Interviewer: The target is a bacterial inosine-5'-monophosphate dehydrogenase, possibly just one domain of it: MHVSEIMTRDVHLVTPNDSIRDVARQMAENDIGFLPVEDHDRLVGMVTDRDIVVRGVADGLDPQAKVRDVMTTDVKYCFEDEEVDDVARNMGDIQVRRLPVVNRDKRLVGIVSLADAAREQPAAAGTGLKGVTMPGGEHNQSERH

The starting binder is an antibody Fv: VH: QVQLQESGPGLVKPSETLSLTCTVSGFPVNDYEWHWVRQAPGKGLEWLGVINSRRRTYYNTPFTSRLTISVDTSKNQFSLKLSSVTAADTAVYYCARLAEYDPTHWGQGTLVTVSS VL: EIVLTQSPDFQSVTPKEKVTITCRASQSVGSDLHWYQQKPDQSPKLLIKHASTLVSGIPSRFSGSGSGTDFTLTINSLEAEDAATYYCQQTLLTPPTFGQGTKLEIK

Predicted starting complex, target first:
């Protein structure tokens, strides 16, 4: 079973040139804490509400500051054609509950959650969920396959 | 196996339009993204633009007003048109699939000379 | 646009020696930096992708390292067939850009 079969395709996203105020407003209105950042249809970063607080407000940035000034560029992701159980294990190893899904051209095609993987692959998701809840687990890293 | 082959006139007059076609074998042209890159004689590689699987095009800034990239699904081809050419546009032109996570494929390249 | 600067522009090298080529980006590209080899009258050939991943079929004497802004291509024991021009390329942001090239010659 491929990730493309279970991923969410309707993804809210922002660009590096969007203001942190508008992104924060979008997060509040849609009750979301993170957004993928796309440049010319390529995944280039992630921005979280924590990024805006810690890298924006804490550093005295104006609300008109750009997403690129606060976003995380070391983005972890998976491919749409990866197997669900492999991705679920990797999510546990890197301690993430949601992961952007890209095609082989690095275009964002969806988001997969550990919860969705758990419904399809309980054994793999059990390992992944345990990793996410443990202190001192592995950090995010680039795709290695 | 995947193969890309450039075709088109090797000589273009100044102020006219340079037009090249890349024939794709082994991949459906609609399902992937396709790039054009050029190399002036004795110079480095210069990315020109891309057409992606959503048919959106992105052009390198110096070429935004002169460059058009398009797809012909019925012939499994994609094309480049560069208008108002000058001698500075003399180069070897490559079509390519520059996938980050799949094998990269380049055409053989075709020299286009802009001369009176 | 992200500018990539390679060093050196040119190097004359003896076979069996270790060769190091550097690429510096004007801003961080994470690991989205790739290395190509181009011989005269040939298309570019991908050697290393994502800073350090050796492409299938490329000799193990080639290796890449680095992240962020500073990257290195290493040829551990140069062979005569390695005489070529080498380019780095970033693909983090559009437009993707290439370094200016490093020409290696034998002797």
């Amino acid at each position: 079973m491929h990730v493309s079969e279970i991923m969410t395709r309707d993804v809210h996203l922002v660009t590096p040139n969007d203001s942190i105020r508008d992104v924060a407003r979008q997060m509040a209105e849609n009750d979301i804490g993170f957004l993928p950042v796309e440049d010319h249809d390529r995944l280039v970063g992630m921005v979280t509400d924590r990024d805006i607080v810690v890298r924006g407000v804490a550093d005295g940035l104006d609300p008109q500051a750009k997403v690129r000034d606060v976003m995380t560029t070391d983005v972890k992701y998976c491919f749409e054609d990866e197997e669900v159980d492999d991705v679920a294990r990797n999510m546990g190893d890197i301690q993430v509950r949601r992961l952007p899904v890209v095609n082989r051209d690095k275009r964002l095609v969806g988001i997969v959650s550990l919860a969705d993987a758990a419904r399809e692959q309980p054994a793999a998701a059990g390992t992944g969920l345990k990793g996410v809840t443990m202190p001192g687990g592995e950090h995010n890293q680039s795709e290695r396959h | 196996q995947v193969q890309l082959q450039e075709s088109g006139p090797g000589l273009v007059k100044p102020s006219e339009t340079l037009s090249l076609t890349c024939t794709v074998s082994g991949f459906p042209v609609n399902d992937y993204e396709w790039h054009w890159v050029r190399q002036a004689p004795g110079k480095g590689l210069e990315w020109l633009g891309v057409i992606n699987s959503r048919r959106r095009t992105y052009y390198n800034t110096p070429f935004t007003s002169r460059l058009t990239i398009s797809v012909d699904t019925s012939k499994n081809q994609f094309s480049l048109k560069l208008s108002s050419v000058t001698a500075a546009d003399t180069a070897v032109y490559y079509c390519a699939r520059l996938a980050e996570y799949d094998p990269t494929h380049w055409g053989q390249g075709t020299l286009v000379t802009v001369s009176s | 646009e992200i500018v990539l600067t390679q060093s050196p522009d040119f190097q004359s090298v003896t076979p069996k020696e270790k060769v190091t080529i550097t690429c510096r980006a004007s801003q961080s590209v994470g690991s989205d930096l790739h290395w190509y080899q181009q011989k005269p009258d040939q298309s570019p050939k991908l050697l290393i992708k994502h800073a350090s991943t050796l492409v299938s079929g490329i000799p193990s004497r080639f290796s890449g390292s680095g992240s962020g802004t500073d990257f290195t291509l290493t040829i551990n024991s140069l062979e005569a067939e390695d005489a070529a021009t080498y380019y780095c390329q970033q693909t983090l942001l559009t437009p993707p850009t290439f370094g200016q090239g490093t020409k290696l010659e034998i002797k």

Where do they meet?

Designer: Mostly on target loops. One patch runs from Asp39 to Val44, another includes Thr73, Asp74, Tyr77 and Phe79, and a largely basic loop presents Arg104, Asp105, Lys106 and Arg107. The structures, like every gain or loss in binding, are computed estimates rather than measurements. Numbering is sequential along each chain, not an antibody scheme.

Interviewer: Heavy-chain E33D shortens a glutamate that rests against the like-charged target Asp105. If this variant were made, would it lose grip?

Designer: No, its predicted grip tightens, and it becomes the reference. Heavy-chain Asp33 remains beside target Asp105, but adds a backbone hydrogen bond with it and a salt bridge to target Arg107. Heavy-chain Asn52 also comes against that arginine. The shorter side chain probably places its charge where the arginine can offset the repulsion.

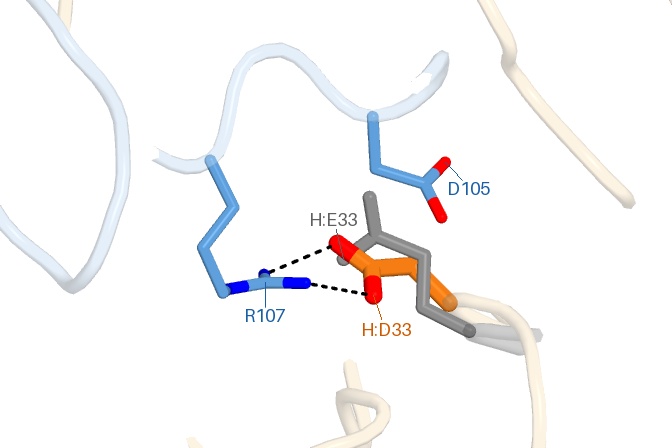
Heavy-chain E33D beside target Asp105 and Arg107, with the old side chain gray, the new one orange and target residues blue. Dashes in these pictures mark polar contacts in a single prediction; the text goes by what most predictions agree on, which may be fewer bonds.

Interviewer: Light-chain Asp32 forms a salt bridge with target Lys106, and light-chain Thr53 grazes target His145. Tell me whether D32N+T53K affects binding.

Designer: It seems to: modelled binding improves, and both mutations carry forward. Light-chain Asn32 hydrogen-bonds to target Lys106, while light-chain Lys53 lies against target Glu143. Heavy-chain Glu100 and Asp102 gain salt bridges to target Lys106 and Arg104, respectively. This reshuffling of charge partners may explain the gain, though neither mutation can be credited alone.

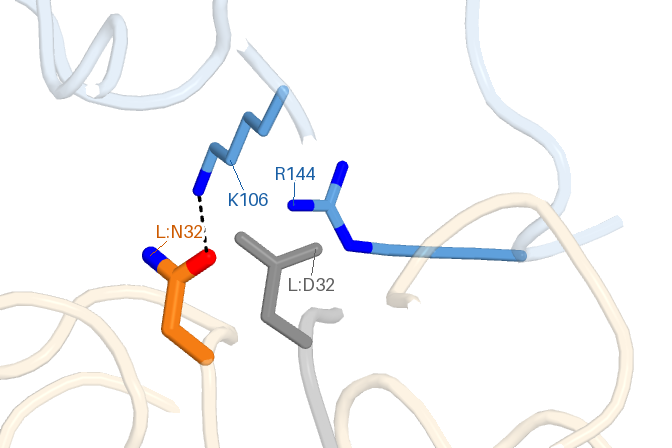
Light-chain D32N with target Lys106 and Arg144.

Interviewer: Heavy-chain Arg54 now leans on target Arg107, positive against positive, and heavy-chain Tyr101 touches target Tyr77, Phe79, Arg104 and Lys106. With R54K+Y101D, does the binder hold on any differently?

Designer: Yes, it is predicted to hold better, and this design becomes the reference. Heavy-chain Lys54 still touches target Arg107, without the close approach of like charges. Heavy-chain Asp101 meets both aromatic rings and hydrogen-bonds to target Tyr77, and heavy-chain Arg97 gains a hydrogen bond to the backbone of target Arg104. Less repulsion and an extra acid plausibly suit the basic loop, but their contributions aren't separated.

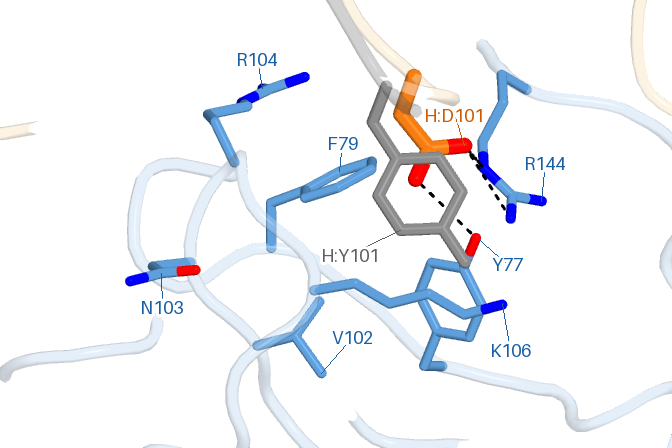
Heavy-chain Y101D among target residues including Tyr77, Phe79, Arg104 and Lys106.

Interviewer: Light-chain Ser31 hydrogen-bonds to target Asp74, and light-chain Leu92 nestles against target Val44 and Thr73. Suppose someone swapped in S31R+L92T. Would that be an upgrade?

Designer: No, a large predicted downgrade, so the reference stays. Light-chain Arg31 finds no lasting partner, and light-chain Thr92 only brushes target Val44. A new salt bridge from light-chain Lys53 to target Glu143 doesn't rescue it. Lost hydrogen bonding, lost hydrophobic contact or both could be responsible.

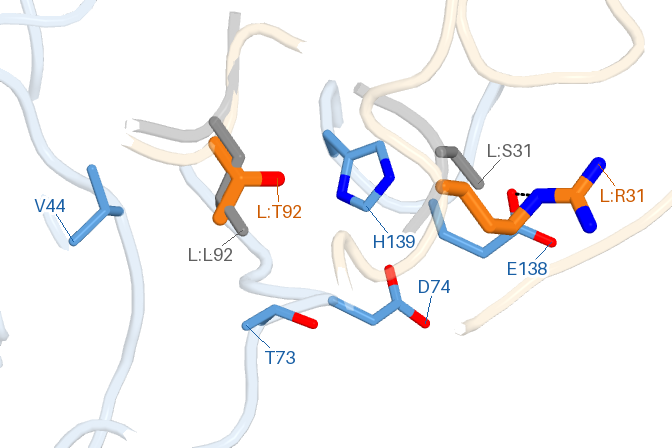
Light-chain S31R+L92T with target residues including Val44, Thr73 and Asp74.

Interviewer: Light-chain Leu93 sits against target Asp39. What does L93S do to affinity?

Designer: It lowers the computed affinity and isn't kept. The serine makes no consistent contact, and light-chain Ser31 loses its backbone hydrogen bond with target Asp74. Leucine's bulk probably helps seat the light chain, even next to a charged residue.

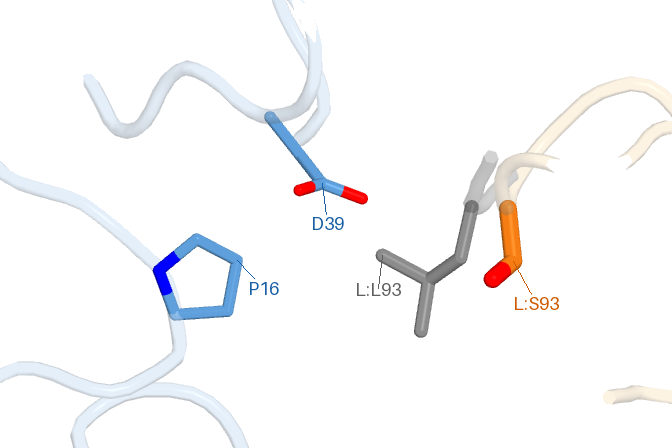
Light-chain L93S with target Pro16 and Asp39.

Interviewer: Light-chain Gly30 only skims target Thr73 and Asp74. Would a G30K variant lose grip?

Designer: Yes, its modelled grip loosens greatly, and it is dropped. The lysine reaches target Thr73, but light-chain Ser31 stops hydrogen-bonding to target Asp74, and heavy-chain Arg97 lets go of the backbone of target Arg104. A long side chain may disturb a loop that relies on glycine's small size or flexibility.

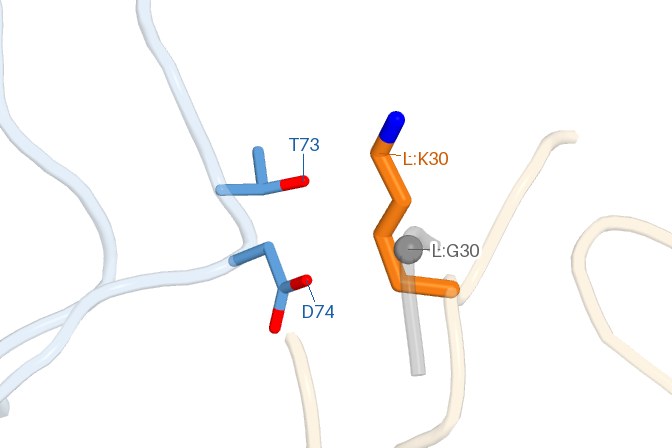
Light-chain G30K with target Thr73 and Asp74.

Interviewer: Heavy-chain Tyr32 lightly touches target Arg104 and Asp105, while heavy-chain Asp33 engages target Asp105 and Arg107. Tell me whether Y32R+D33Y affects binding.

Designer: It seems to: predicted binding weakens sharply, and the reference stands. This design can't be placed reliably on the target, so contacts offer no explanation. Removing an acid and adding a base beside a basic loop is one possible cause.

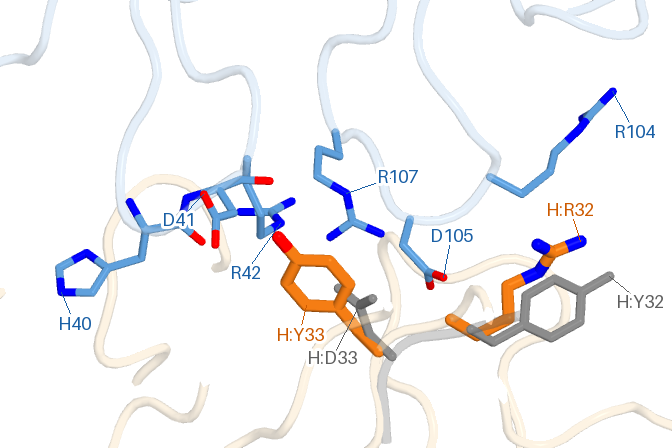
Heavy-chain Y32R+D33Y laid onto the reference pose, near target Arg42, Arg104, Asp105 and Arg107.

Interviewer: In the reference, light-chain Lys53 lies near the like-charged target Arg144. Light-chain Thr94 touches target His40 and makes a backbone hydrogen bond with target Asp39. If we swap in K53N+T94D, does the hold change?

Designer: Yes, it is expected to hold far less well, so neither mutation stays. No dependable bound arrangement emerges. An aspartate next to target Asp39 might be repelled, but that is conjecture, and the loss of lysine could matter too.

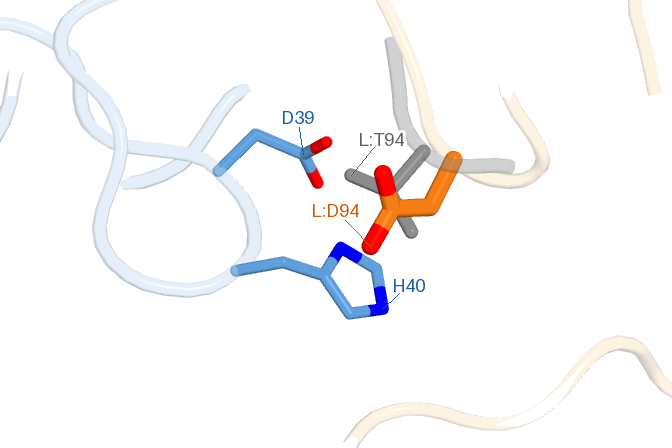
Light-chain T94D laid onto the reference pose, with target Asp39 and His40.

Interviewer: Heavy-chain Asn52 hydrogen-bonds to target Asp41. Would N52Y be an upgrade?

Designer: No, a steep computed downgrade, and it is set aside. The tyrosine lies against target Asp41 and Arg107 and hydrogen-bonds to the backbone of target His40. However, the original hydrogen bond goes, as do the contacts of heavy-chain Lys54 with target Arg107 and heavy-chain Arg97 with target Arg104. The ring seems to make its contacts at its neighbours' expense.

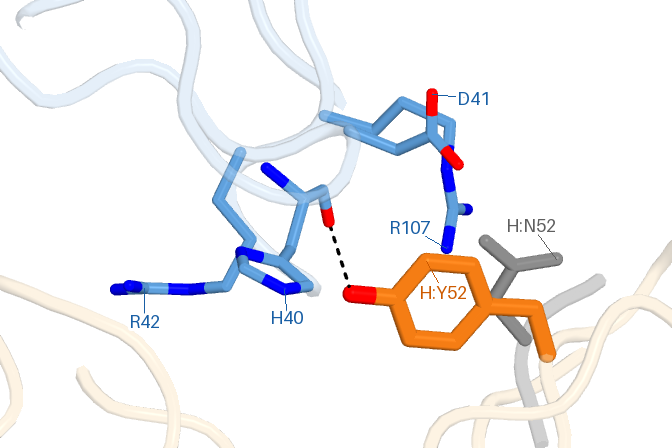
Heavy-chain N52Y with target His40, Asp41, Arg42 and Arg107.

Interviewer: Heavy-chain Y32H replaces the tyrosine at the fringe of target Arg104 and Asp105. What does it do to affinity?

Designer: Predicted affinity falls a long way, so tyrosine stays. The histidine hydrogen-bonds to target Asp105, while heavy-chain Arg97 loses its bond to the backbone of target Arg104. That exchange hardly explains so large a drop; perhaps the tyrosine supports the surrounding antibody loops.

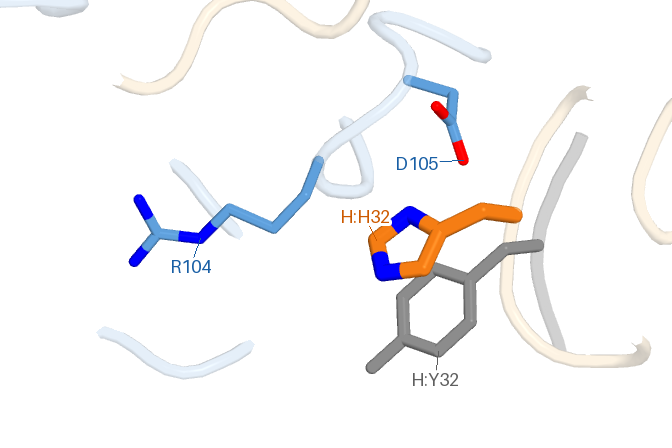
Heavy-chain Y32H with target Arg104 and Asp105.

Interviewer: Light-chain T94Q changes the threonine contacting target Asp39 and His40. Would that variant lose grip?

Designer: Yes, its predicted grip loosens, and the reference is unchanged. Glutamine keeps the local contacts, yet hydrogen bonds vanish between light-chain Ser31 and target Asp74, and between heavy-chain Arg97 and target Arg104. The compact, branched threonine may help the whole antibody settle into place.

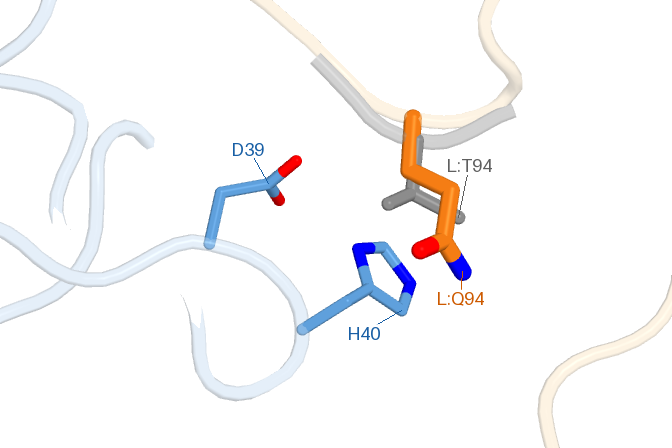
Light-chain T94Q with target Asp39 and His40.

Interviewer: Heavy-chain Tyr58 covers target His40 and Asp41, hydrogen-bonding to the latter, and light-chain Leu93 meets target Asp39. Tell me whether Y58L+L93I affects binding.

Designer: It appears to: modelled binding is much weaker, and the pair is discarded. The design's position on the target is too uncertain to describe. Leucine lacks tyrosine's ring and hydroxyl, which could be costly, though the isoleucine may share the blame.

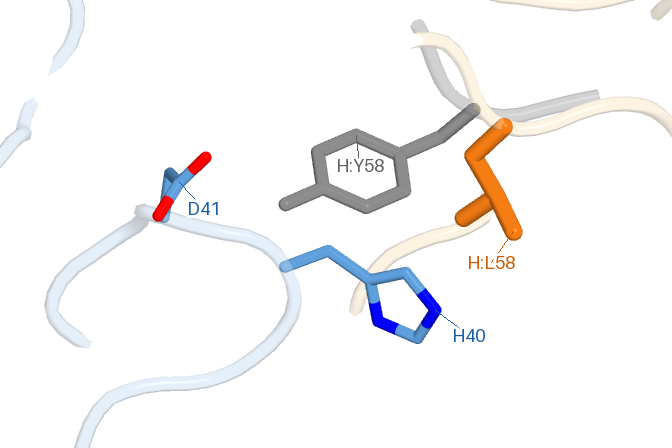
Heavy-chain Y58L laid onto the reference pose, with target His40 and Asp41.

Interviewer: Heavy-chain Ser53 hydrogen-bonds to target Arg107. With S53F, does the binder hold on differently?

Designer: Yes, it loses much of its predicted hold, so serine remains. Phenylalanine rests against the arginine but can't replace the hydrogen bond. Heavy-chain Lys54, Arg56 and Arg97 also give up contacts, suggesting that the ring crowds this region.

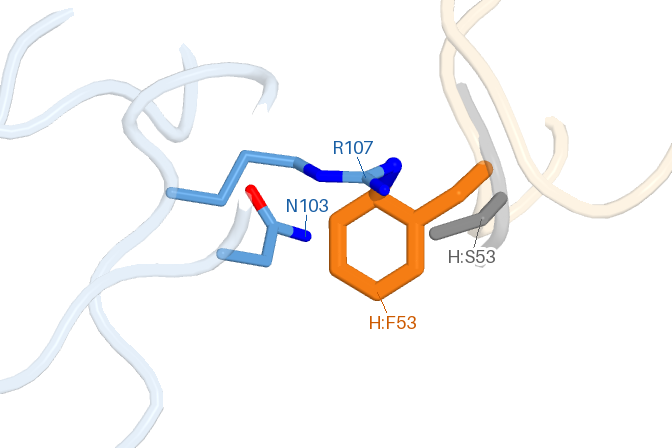
Heavy-chain S53F with target Asn103 and Arg107.

Interviewer: Heavy-chain Asp33 pairs with target Arg107 beside Asp105, and heavy-chain Glu100 bridges target Arg42 and Lys106. Suppose someone swapped in D33E+E100M. An upgrade?

Designer: No, a large downgrade in the predictions, and it isn't kept. Heavy-chain Glu33 pairs with target Arg42 instead, and heavy-chain Met100 touches target Arg42 and Lys106 with no charge to offer. Heavy-chain Ser53 and Arg97 lose their polar links to the basic loop. The charge network probably suffers, though each mutation's share is unclear.

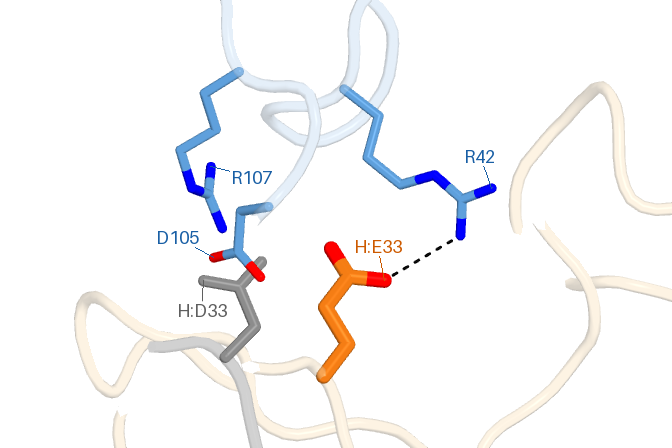
Heavy-chain D33E with target Arg42, Asp105 and Arg107.

Interviewer: Which design comes out best overall?

Designer: The one with heavy-chain E33D+R54K+Y101D and light-chain D32N+T53K. It is predicted to bind far better than the start, with a confidently modelled interface: VH: QVQLQESGPGLVKPSETLSLTCTVSGFPVNDYDWHWVRQAPGKGLEWLGVINSKRRTYYNTPFTSRLTISVDTSKNQFSLKLSSVTAADTAVYYCARLAEDDPTHWGQGTLVTVSS VL: EIVLTQSPDFQSVTPKEKVTITCRASQSVGSNLHWYQQKPDQSPKLLIKHASKLVSGIPSRFSGSGSGTDFTLTINSLEAEDAATYYCQQTLLTPPTFGQGTKLEIK

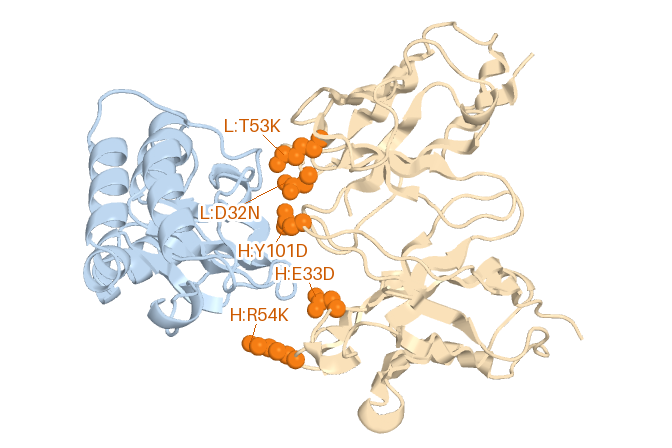
The whole final complex, with the target pale blue, the binder pale orange and side chains that differ from the start as orange spheres.

Interviewer: So what does this target want from a binder?

Designer: The predictions favor well-placed acids facing its basic residues: heavy-chain Asp33 for target Arg107, heavy-chain Glu100 for target Arg42 and Lys106, and heavy-chain Asp102 for target Arg104. Heavy-chain Asp101 meets target Tyr77 and Phe79. The target's acids take basic or hydrogen-bonding partners: heavy-chain Arg97 for Asp105, heavy-chain Asn52, Arg56 and Tyr58 for Asp41, and light-chain Ser31 for Asp74.

They also favor keeping heavy-chain Tyr32, the hydrophobic light-chain Leu92 and Leu93, and the compact light-chain Thr94. They disfavor bulk at heavy-chain 52 and 53 or light-chain 30, and designs that remove the acids at heavy-chain 33 or 100. Here, a new local contact is not expected to pay for disrupting the polar network around it.